# Design review of an antibody Fv against a clostridial thermal regulator

The target was the lineage-specific thermal regulator protein from Clostridia, or possibly one domain of it. The starting Fv sat on a mostly helical site, where exposed tyrosines and other hydrophobic side chains lay between charged residues.

Target sequence: MVNILTSKDSFKFRIVELILLAMLKNEDKYGYQISQEVSDLSNGYLCLKEGSMYPVLYKLMEKGYIKSRTEKIGEKRTRVYYHLEDSGREYLKETKSNYINNVKIICKIAEISKDELFSSET

Starting Fv: VH: DVKLQESGGGSVKLGGSLKLSCVVSGFTFSDYWMSWVRQTPEKRLELVAVINPDGSTTYYPDNVKGRFTISRDNAENTLYLQMSSLKSEDTALYYCARNIDDDPLLDYWGQGTSVTVSS VL: DIQLTQSPASLAVSLGQRATISCRASQSYSEEESLYIHWYQHKPGQPPKLLIKYVMFLESGVPARFSGSGSGTDFTLNIHPVEEEDTATYYCQHAYGNRATFGGGTKLEIK

A model of the two together, with the target as the first chain:
């Protein structure tokens, strides 16, 4: 497990990695679709730029966690869909667990209580 | 449909000035980084200026820095390139282009406007 | 400065065969930066068109017969099978931060 604060892994990369794996969990999606759905789910607060998204997709494909396919749509247009492989599903579990542990560590350092983090009164 | 239309090219003498314009449509101009790219007579492509969505941040390569100024008018959907102290090396076809994000990866280009610098 | 050198400068390929175009950096990019290689098609009388982004990802509407690969200093555009409409000049580009460098171009003709 690589520490979130190490110089070898950027915090941004690990967050984008988790998001991409999660977005593909239940459905194959194309790149623009992923970006748009993340923006919609976050009410525009979180914007996955292509320069942030595609290098992470490249690395996930390189490791065999996702695969792509090209489909024709409409007249002469094509789309590239991404699919979460079984190995990627296992990696998602690991990535999610690591993120949870990192959040707990940060909350401890910043003295953020469980009630503050999950308050319905915010 | 995204459209970019350059204008303002022409012939100018060494040391002269010229202002290029690019009128855009088919997208929300104020959301996008924009670039100027030129194609030299040798068919080389060169980035010459980049500007962020609100116009507060610009970038220029060293060979045009201090001589070229990129600007934008978001209300008029228009991108500008003010060129001054023109050199023979500035002779090129100048393209207006849209950045996909803050990197100059360019998904839409105009037809270009020709600039000729003569002695 | 890292320069991009394309080879060959021109290429003639029979209809239906494979065209391979090389783009070489004068020195290695960092691992992160090496992923910011893109390919453009420039047909006479038209503006350049984005084909491939981030080494291997096809832009929307680009046929699957185009593909990209590479790492380090060496990047490749492949066209298979080559069609008549692929007659064009092809440029590689590195675009990272607020900077971009283009290769010198490769002219493809169909025999």
């Amino acid at each position: 497990m690589v520490n979130i604060l190490t110089s070898k892994d950027s915090f941004k990369f690990r967050i984008v990695e988790l998001i991409l794996l999660a977005m593909l969990k239940n459905e194959d999606k194309y790149g623009y679709q992923i970006s748009q759905e993340v923006s919609d789910l976050s009410n525009g607060y979180l914007c996955l730029k292509e320069g942030s998204m595609y290098p992470v997709l490249y690395k996930l494909m390189e490791k065999g966690y996702i695969k792509s396919r090209t489909e024709k749509i409409g007249e002469k247009r094509t789309r590239v869909y991404y699919h979460l492989e079984d190995s990627g599903r296992e990696y998602l579990k690991e990535t999610k667990s690591n993120y949870i542990n990192n959040v707990k560590i940060i909350c401890k350092i910043a003295e953020i209580s469980k009630d503050e983090l999950f308050s319905s009164e915010t | 449909d995204v459209k970019l239309q350059e204008s303002g090219g022409g012939s100018v003498k060494l040391g002269g000035s010229l202002k290029l314009s690019c009128v855009v449509s088919g997208f929300t101009f104020s959301d996008y980084w924009m670039s100027w790219v030129r194609q030299t007579p040798e068919k080389r492509l060169e980035l010459v200026a980049v500007i962020n969505p609100d116009g507060s941040t610009t970038y220029y390569p060293d060979n045009v820095k201090g001589r070229f100024t990129i600007s934008r008018d978001n209300a008029e959907n228009t991108l500008y390139l003010q060129m001054s102290s023109l050199k023979s090396e500035d002779t090129a076809l100048y393209y207006c282009a849209r950045n996909i994000d803050d990197d100059p990866l360019l998904d839409y280009w105009g037809q270009g406007t020709s600039v000729t610098v003569s002695s | 400065d890292i320069q991009l050198t394309q080879s060959p400068a021109s290429l003639a390929v029979s209809l239906g065969q494979r065209a391979t175009i090389s783009c070489r950096a004068s020195q290695s990019y960092s691992e992160e930066e090496s992923l910011y290689i893109h390919w453009y098609q420039h047909k006479p009388g038209q503006p350049p068109k984005l084909l491939i982004k981030y080494v291997m990802f096809l832009e929307s509407g680009v046929p699957a017969r185009f593909s990209g690969s590479g790492s380090g200093t060496d990047f490749t555009l492949n066209i298979h099978p080559v069609e008549e409409e692929d007659t064009a000049t092809y440029y590689c580009q590195h675009a990272y931060g607020n900077r971009a460098t283009f290769g010198g171009g490769t002219k493809l003709e169909i025999k």

All structures and binding outcomes here were computed, and none was measured experimentally. Binder residues carry H: or L: for the heavy or light chain, and target residues have no prefix. Numbering is sequential along each chain and follows no antibody scheme.

The light chain made most of the initial interface, with CDR-L2 across target Y54, P55, Y58 and M61, while CDR-H3 met K49, E50 and G51. Each variant was built on the best design so far, called the parent sequence.

Variant 1. H:I100N changed a CDR-H3 isoleucine that rested on E50, and L:M56Y changed a CDR-L2 methionine that lay against Y58 and M61. When the pair was modeled, the complex was destabilized, and the parent sequence was kept. No reliable pose emerged. A rigid ring may have fitted less easily than flexible methionine, but neither change could be singled out.

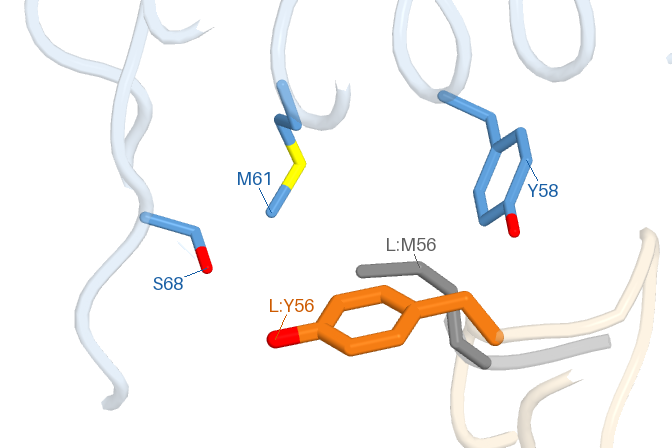
L:M56Y is shown near target Y58, M61 and S68, with the old side chain gray, the new one orange and target residues blue. The close-ups each come from a single predicted structure, whose polar contacts are dashed; the discussion ignores those that don't recur across predictions.

Variant 2. L:Y54S and L:F57V replaced two CDR-L2 aromatics. L:Y54 had covered E50, G51, Y54 and P55 and hydrogen-bonded to the G51 backbone, while L:F57 had touched Y54, L57, Y58, M61 and Y82. Given these changes, the variant was expected to fall far short of the parent sequence in binding. It could not be placed with confidence. The small replacements probably left too much surface uncovered, though their separate costs were unknown.

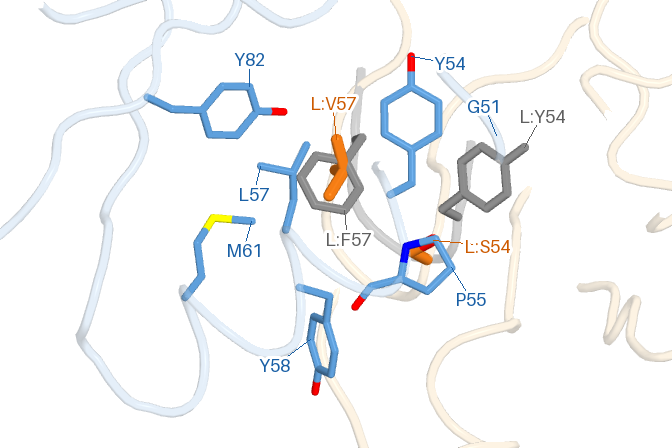
L:F57V and L:Y54S are shown with target G51, Y54, P55, L57, Y58, M61 and Y82.

Variant 3. L:L35G removed a CDR-L1 side chain that leaned on P55 and Y58. With glycine in place, the binder was predicted to outbind the parent sequence, and the change was carried forward. Glycine only grazed those residues, and the pose shifted. L:E31 traded its salt bridge with K59 for bridges with R14 and K63, and L:E32 reached S10. H:I100 drew back from E50, and H:D102 lost its bridge to K49. Less bulk or more backbone freedom may have let the loop settle differently.

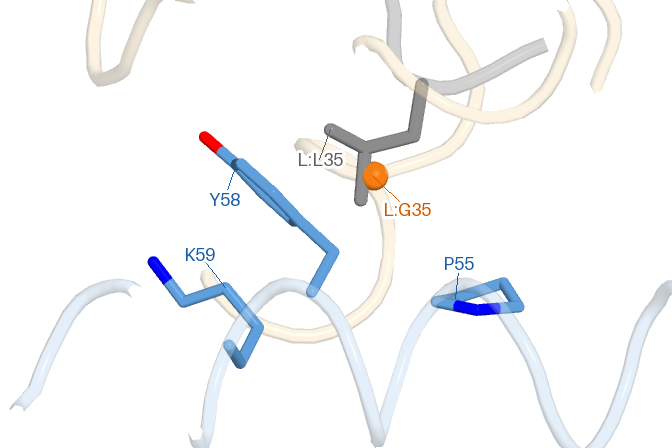
L:L35G is shown beside target P55, Y58 and K59.

Variant 4. L:S34D altered a CDR-L1 serine that brushed Y58 and K59, and L:V55I enlarged a CDR-L2 valine set against Y58. Placed in the parent sequence, they shifted predicted binding very unfavorably and were dropped. Aspartate found no lasting partner, while isoleucine stayed on Y58. Contacts of L:E32 with S10 and framework L:S71 with E62 disappeared, suggesting that added bulk or charge disturbed the surrounding fit.

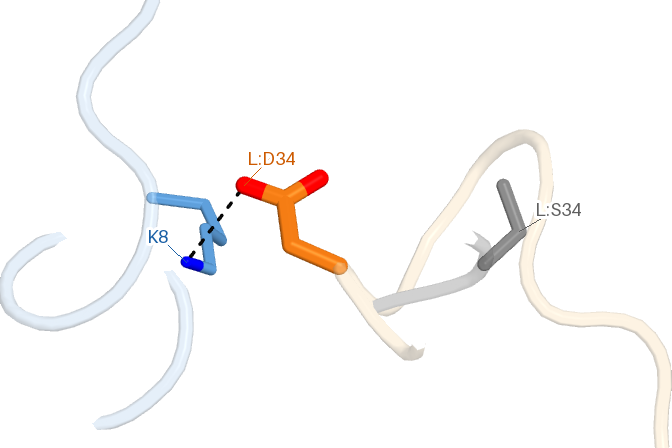
L:S34D is shown with target K8, with the old binder overlaid on the new pose.

Variant 5. L:S34W replaced the same serine beside Y58 and K59, and L:Y96Q replaced a CDR-L3 tyrosine that skimmed D9. Carrying both, the binder was impaired in predicted binding relative to the parent sequence. Tryptophan lay against Y58, and glutamine remained marginal at D9. Salt bridges formed from L:E31 to K59 and L:E32 to R14, but L:E31 lost K63 and L:S71 left E62. The new contacts apparently did not repay the rearrangement.

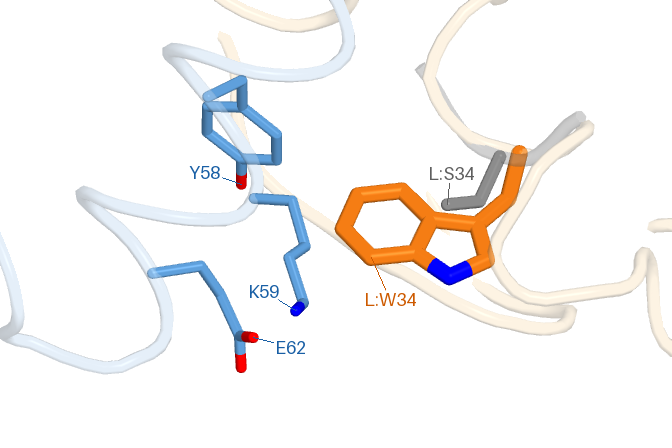
L:S34W is shown with target Y58, K59 and E62.

Variant 6. L:K53L removed a framework lysine salt-bridged to E50, and L:V55W put a large ring where valine had met Y58. Relative to the parent sequence, predicted affinity was sharply lowered. The model gave no dependable pose. Crowding by tryptophan was a plausible cause, but this pair could not separate it from the lysine change.

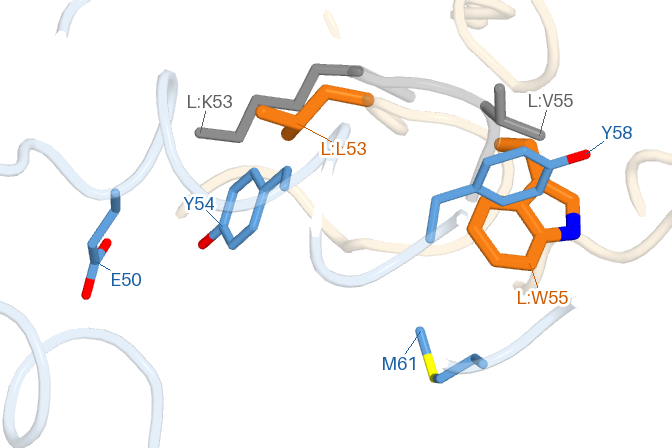
L:V55W and L:K53L are shown near target E50, Y54, Y58 and M61.

Variant 7. H:I100V shortened the CDR-H3 isoleucine, which by then scarcely reached E50. When it was modeled, the complex was destabilized. Valine settled against E50 and L:K53 against target Y54, but L:E31 lost its bridges to R14 and K63. A closer approach at the heavy-chain end may have loosened the CDR-L1 end.

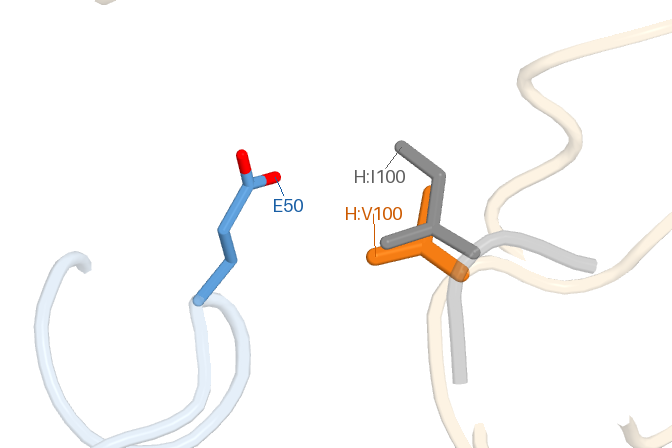
H:I100V is shown next to target E50.

Variant 8. H:D101S changed a CDR-H3 aspartate hydrogen-bonded to the G51 backbone, and L:Y96T changed the tyrosine at the fringe of D9. Given both, the variant was expected to bind less well than the parent sequence. Neither new residue held a contact. L:Y36 also lost its hydrogen bond to G51, and L:Y54 its packing against E50 and G51. The acidic side chain may have helped seat this region, although its effect was not isolated.

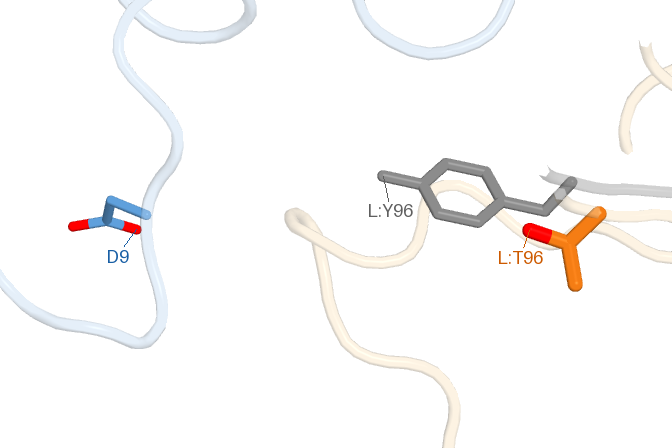
L:Y96T is shown with target D9.

Variant 9. L:Y36S removed a CDR-L1 tyrosine that bonded to the G51 backbone and rested on P55, while L:Y96A removed the ring near D9. With these in place, the binder was predicted to underperform the parent sequence by a wide margin. Both small residues stayed clear of the target, and the pose moved, bringing H:I100 onto E50 and taking L:S71 off E62. Serine probably lacked the reach to stand in for L:Y36, though the alanine may also have contributed.

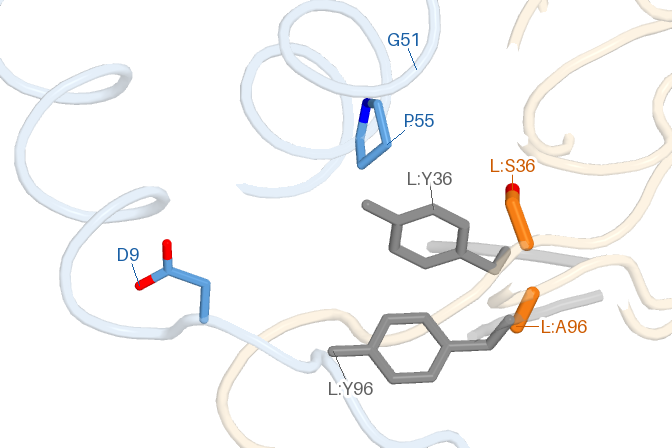
L:Y36S and L:Y96A are shown with target D9, G51 and P55.

Variant 10. L:E32L replaced a CDR-L1 glutamate that hydrogen-bonded to S10 and lay against S10 and F13. L:F57Y added a hydroxyl to the ring contacting Y54, Y58 and Y82. Introduced into the parent sequence, the pair shifted computed binding strongly for the worse. No trustworthy pose was available to explain this. Burying a hydroxyl without a partner is costly, which offered one possible reason.

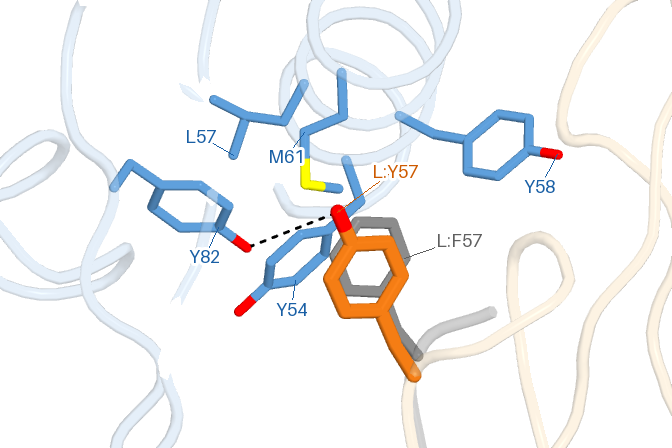
L:F57Y is shown among target Y54, L57, Y58, M61 and Y82.

Variant 11. L:E32Y changed the glutamate at S10 and F13, and L:M56P changed the methionine on Y58 and M61. Carrying them, the binder had weaker predicted binding than the parent sequence. Tyrosine still touched S10 and F13 but made no hydrogen bond, proline reached only Y58, and L:E31 lost its K63 bridge. Proline's short reach and constrained backbone may have been responsible, but the pair left that open.

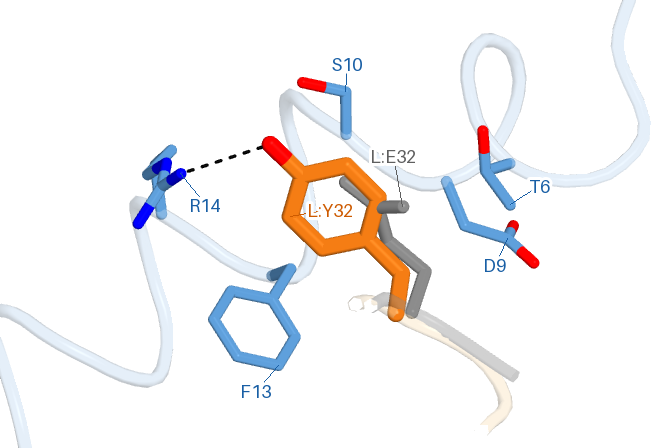
L:E32Y is shown with target T6, D9, S10, F13 and R14.

Variant 12. L:K53N replaced the framework lysine paired with E50. Predicted affinity was neither clearly raised nor lowered, so the parent sequence stayed. Asparagine lay against target Y54, and L:E31 gained a backbone hydrogen bond to K59. The E50 bridge was lost, as were the links from H:D101 to G51, L:E31 to R14 and L:E32 to S10. The lysine's bridge thus seemed dispensable, perhaps because the new contacts compensated.

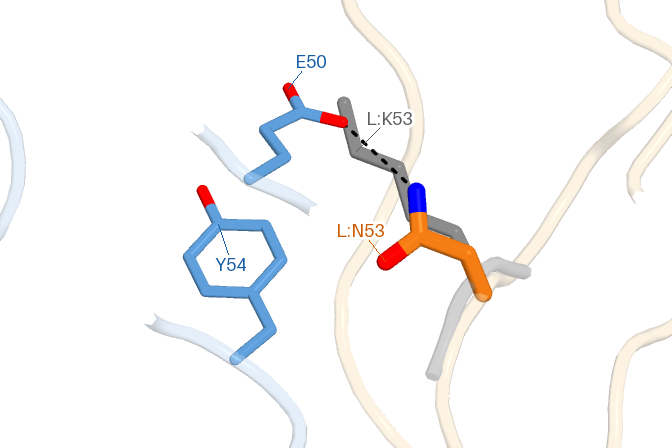
L:K53N is shown beside target E50 and Y54.

Variant 13. L:S34Y enlarged the serine at the edge of Y58 and K59, and L:V55A trimmed the valine on Y58. Given this pair, the variant was expected to bind far more weakly than the parent sequence. Its pose was too uncertain to interpret. Together with the earlier changes at these positions, it suggested a closely fitted space around Y58, although neither position had been changed alone.

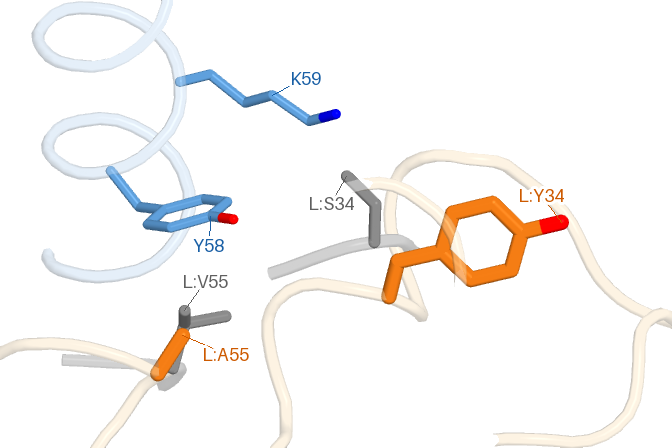
L:S34Y and L:V55A are shown with target Y58 and K59.

Variant 14. L:E32Y again replaced the glutamate at S10 and F13, now alongside L:Y96I at the tyrosine that skimmed D9. With both in place, the modeled binder appeared to outbind the parent sequence, and both were carried forward. The new tyrosine lay against S10 and F13, while isoleucine had no persistent target contact. An aromatic ring may have suited F13 better than a carboxylate did, but an indirect benefit from isoleucine could not be excluded.

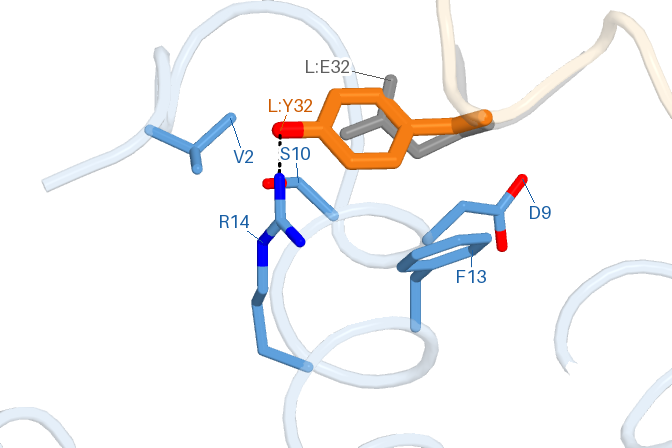
L:E32Y is shown with target V2, D9, S10, F13 and R14.

Variant 15. L:M56P, this time alone, replaced the methionine spanning Y58 and M61. Placed in the parent sequence, it shifted predicted binding very unfavorably and was dropped. No credible pose remained. Proline probably sacrificed hydrophobic contact and strained CDR-L2, which also made it the likelier cause of the loss in variant 11.

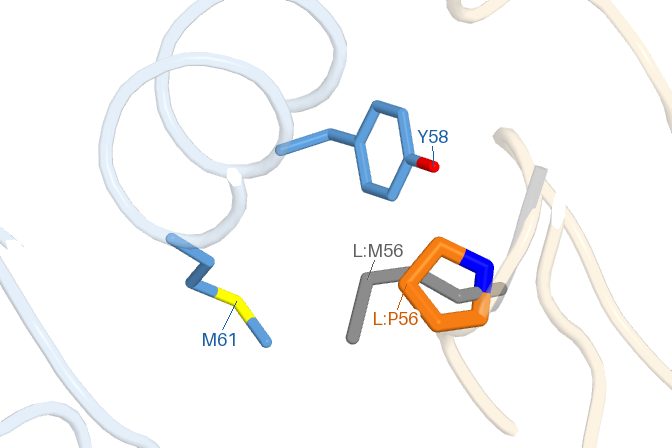
L:M56P is shown against target Y58 and M61.

Variant 16. H:D101E lengthened the CDR-H3 aspartate, by then only brushing G51, and L:Y29D replaced a CDR-L1 tyrosine with no regular target contact. Relative to the parent sequence, predicted affinity was raised, and both changes were kept. Glutamate lay along K49 and E50 and hydrogen-bonded to the backbones of E50 and G51, despite the nearby negative charge of E50. L:D29 stayed off the target. L:S34 gained a hydrogen bond to K59, L:F57 exchanged Y58 for M61, L:S71 lost a bond to E62, and L:E31 approached the like-charged E17. Glutamate's extra reach was a plausible explanation, though it was not tested alone.

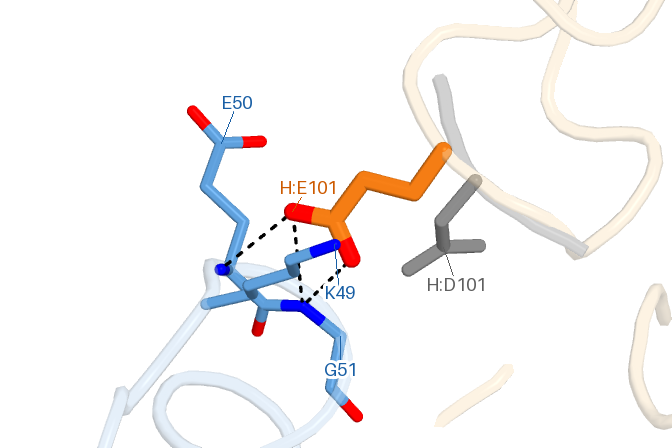
H:D101E is shown with target K49, E50 and G51.

Variant 16 was the best design overall, combining H:D101E, L:Y29D, L:E32Y, L:L35G and L:Y96I. It was predicted to bind far better than the starting Fv, with moderate confidence in its modeled interface.

Final Fv: VH: DVKLQESGGGSVKLGGSLKLSCVVSGFTFSDYWMSWVRQTPEKRLELVAVINPDGSTTYYPDNVKGRFTISRDNAENTLYLQMSSLKSEDTALYYCARNIEDDPLLDYWGQGTSVTVSS VL: DIQLTQSPASLAVSLGQRATISCRASQSDSEYESGYIHWYQHKPGQPPKLLIKYVMFLESGVPARFSGSGSGTDFTLNIHPVEEEDTATYYCQHAIGNRATFGGGTKLEIK

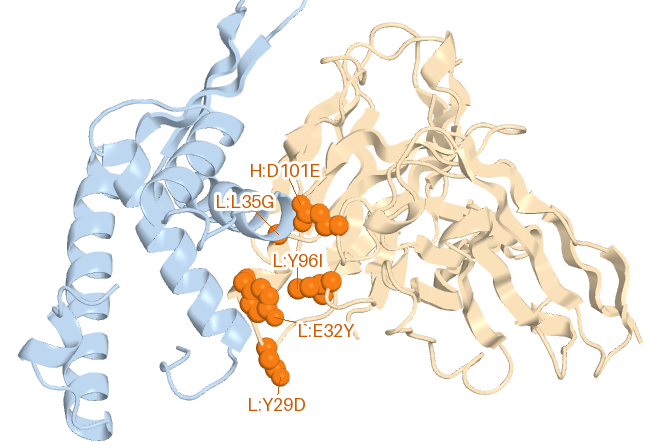
The whole final complex is shown with the target pale blue, the binder pale orange and side chains that differ from the start as orange spheres.

For this target, the predictions favored an aromatic and hydrophobic CDR-L2 core: L:Y54 over E50, G51, Y54 and P55, compact L:V55 on Y58, flexible L:M56 on Y58 and M61, and L:F57 against Y54, M61 and Y82. They favored side chains long enough to hydrogen-bond to the backbone around G51, as L:Y36, L:Y54 and H:E101 did. In CDR-L1, glycine was preferred to leucine at L:35, the only gain traced to a single change. The best model also had an aromatic L:Y32 on F13, an acidic L:E31 paired with R14 and a small, polar L:S34 at K59. Asparagine was tolerated in place of L:K53.

The predictions disfavored proline at L:56 and valine at H:100, each tested alone. Less directly, paired changes argued against shrinking L:Y36, L:Y54, L:F57 or the acid at H:101, adding a hydroxyl to L:F57, resizing L:V55 or enlarging L:S34.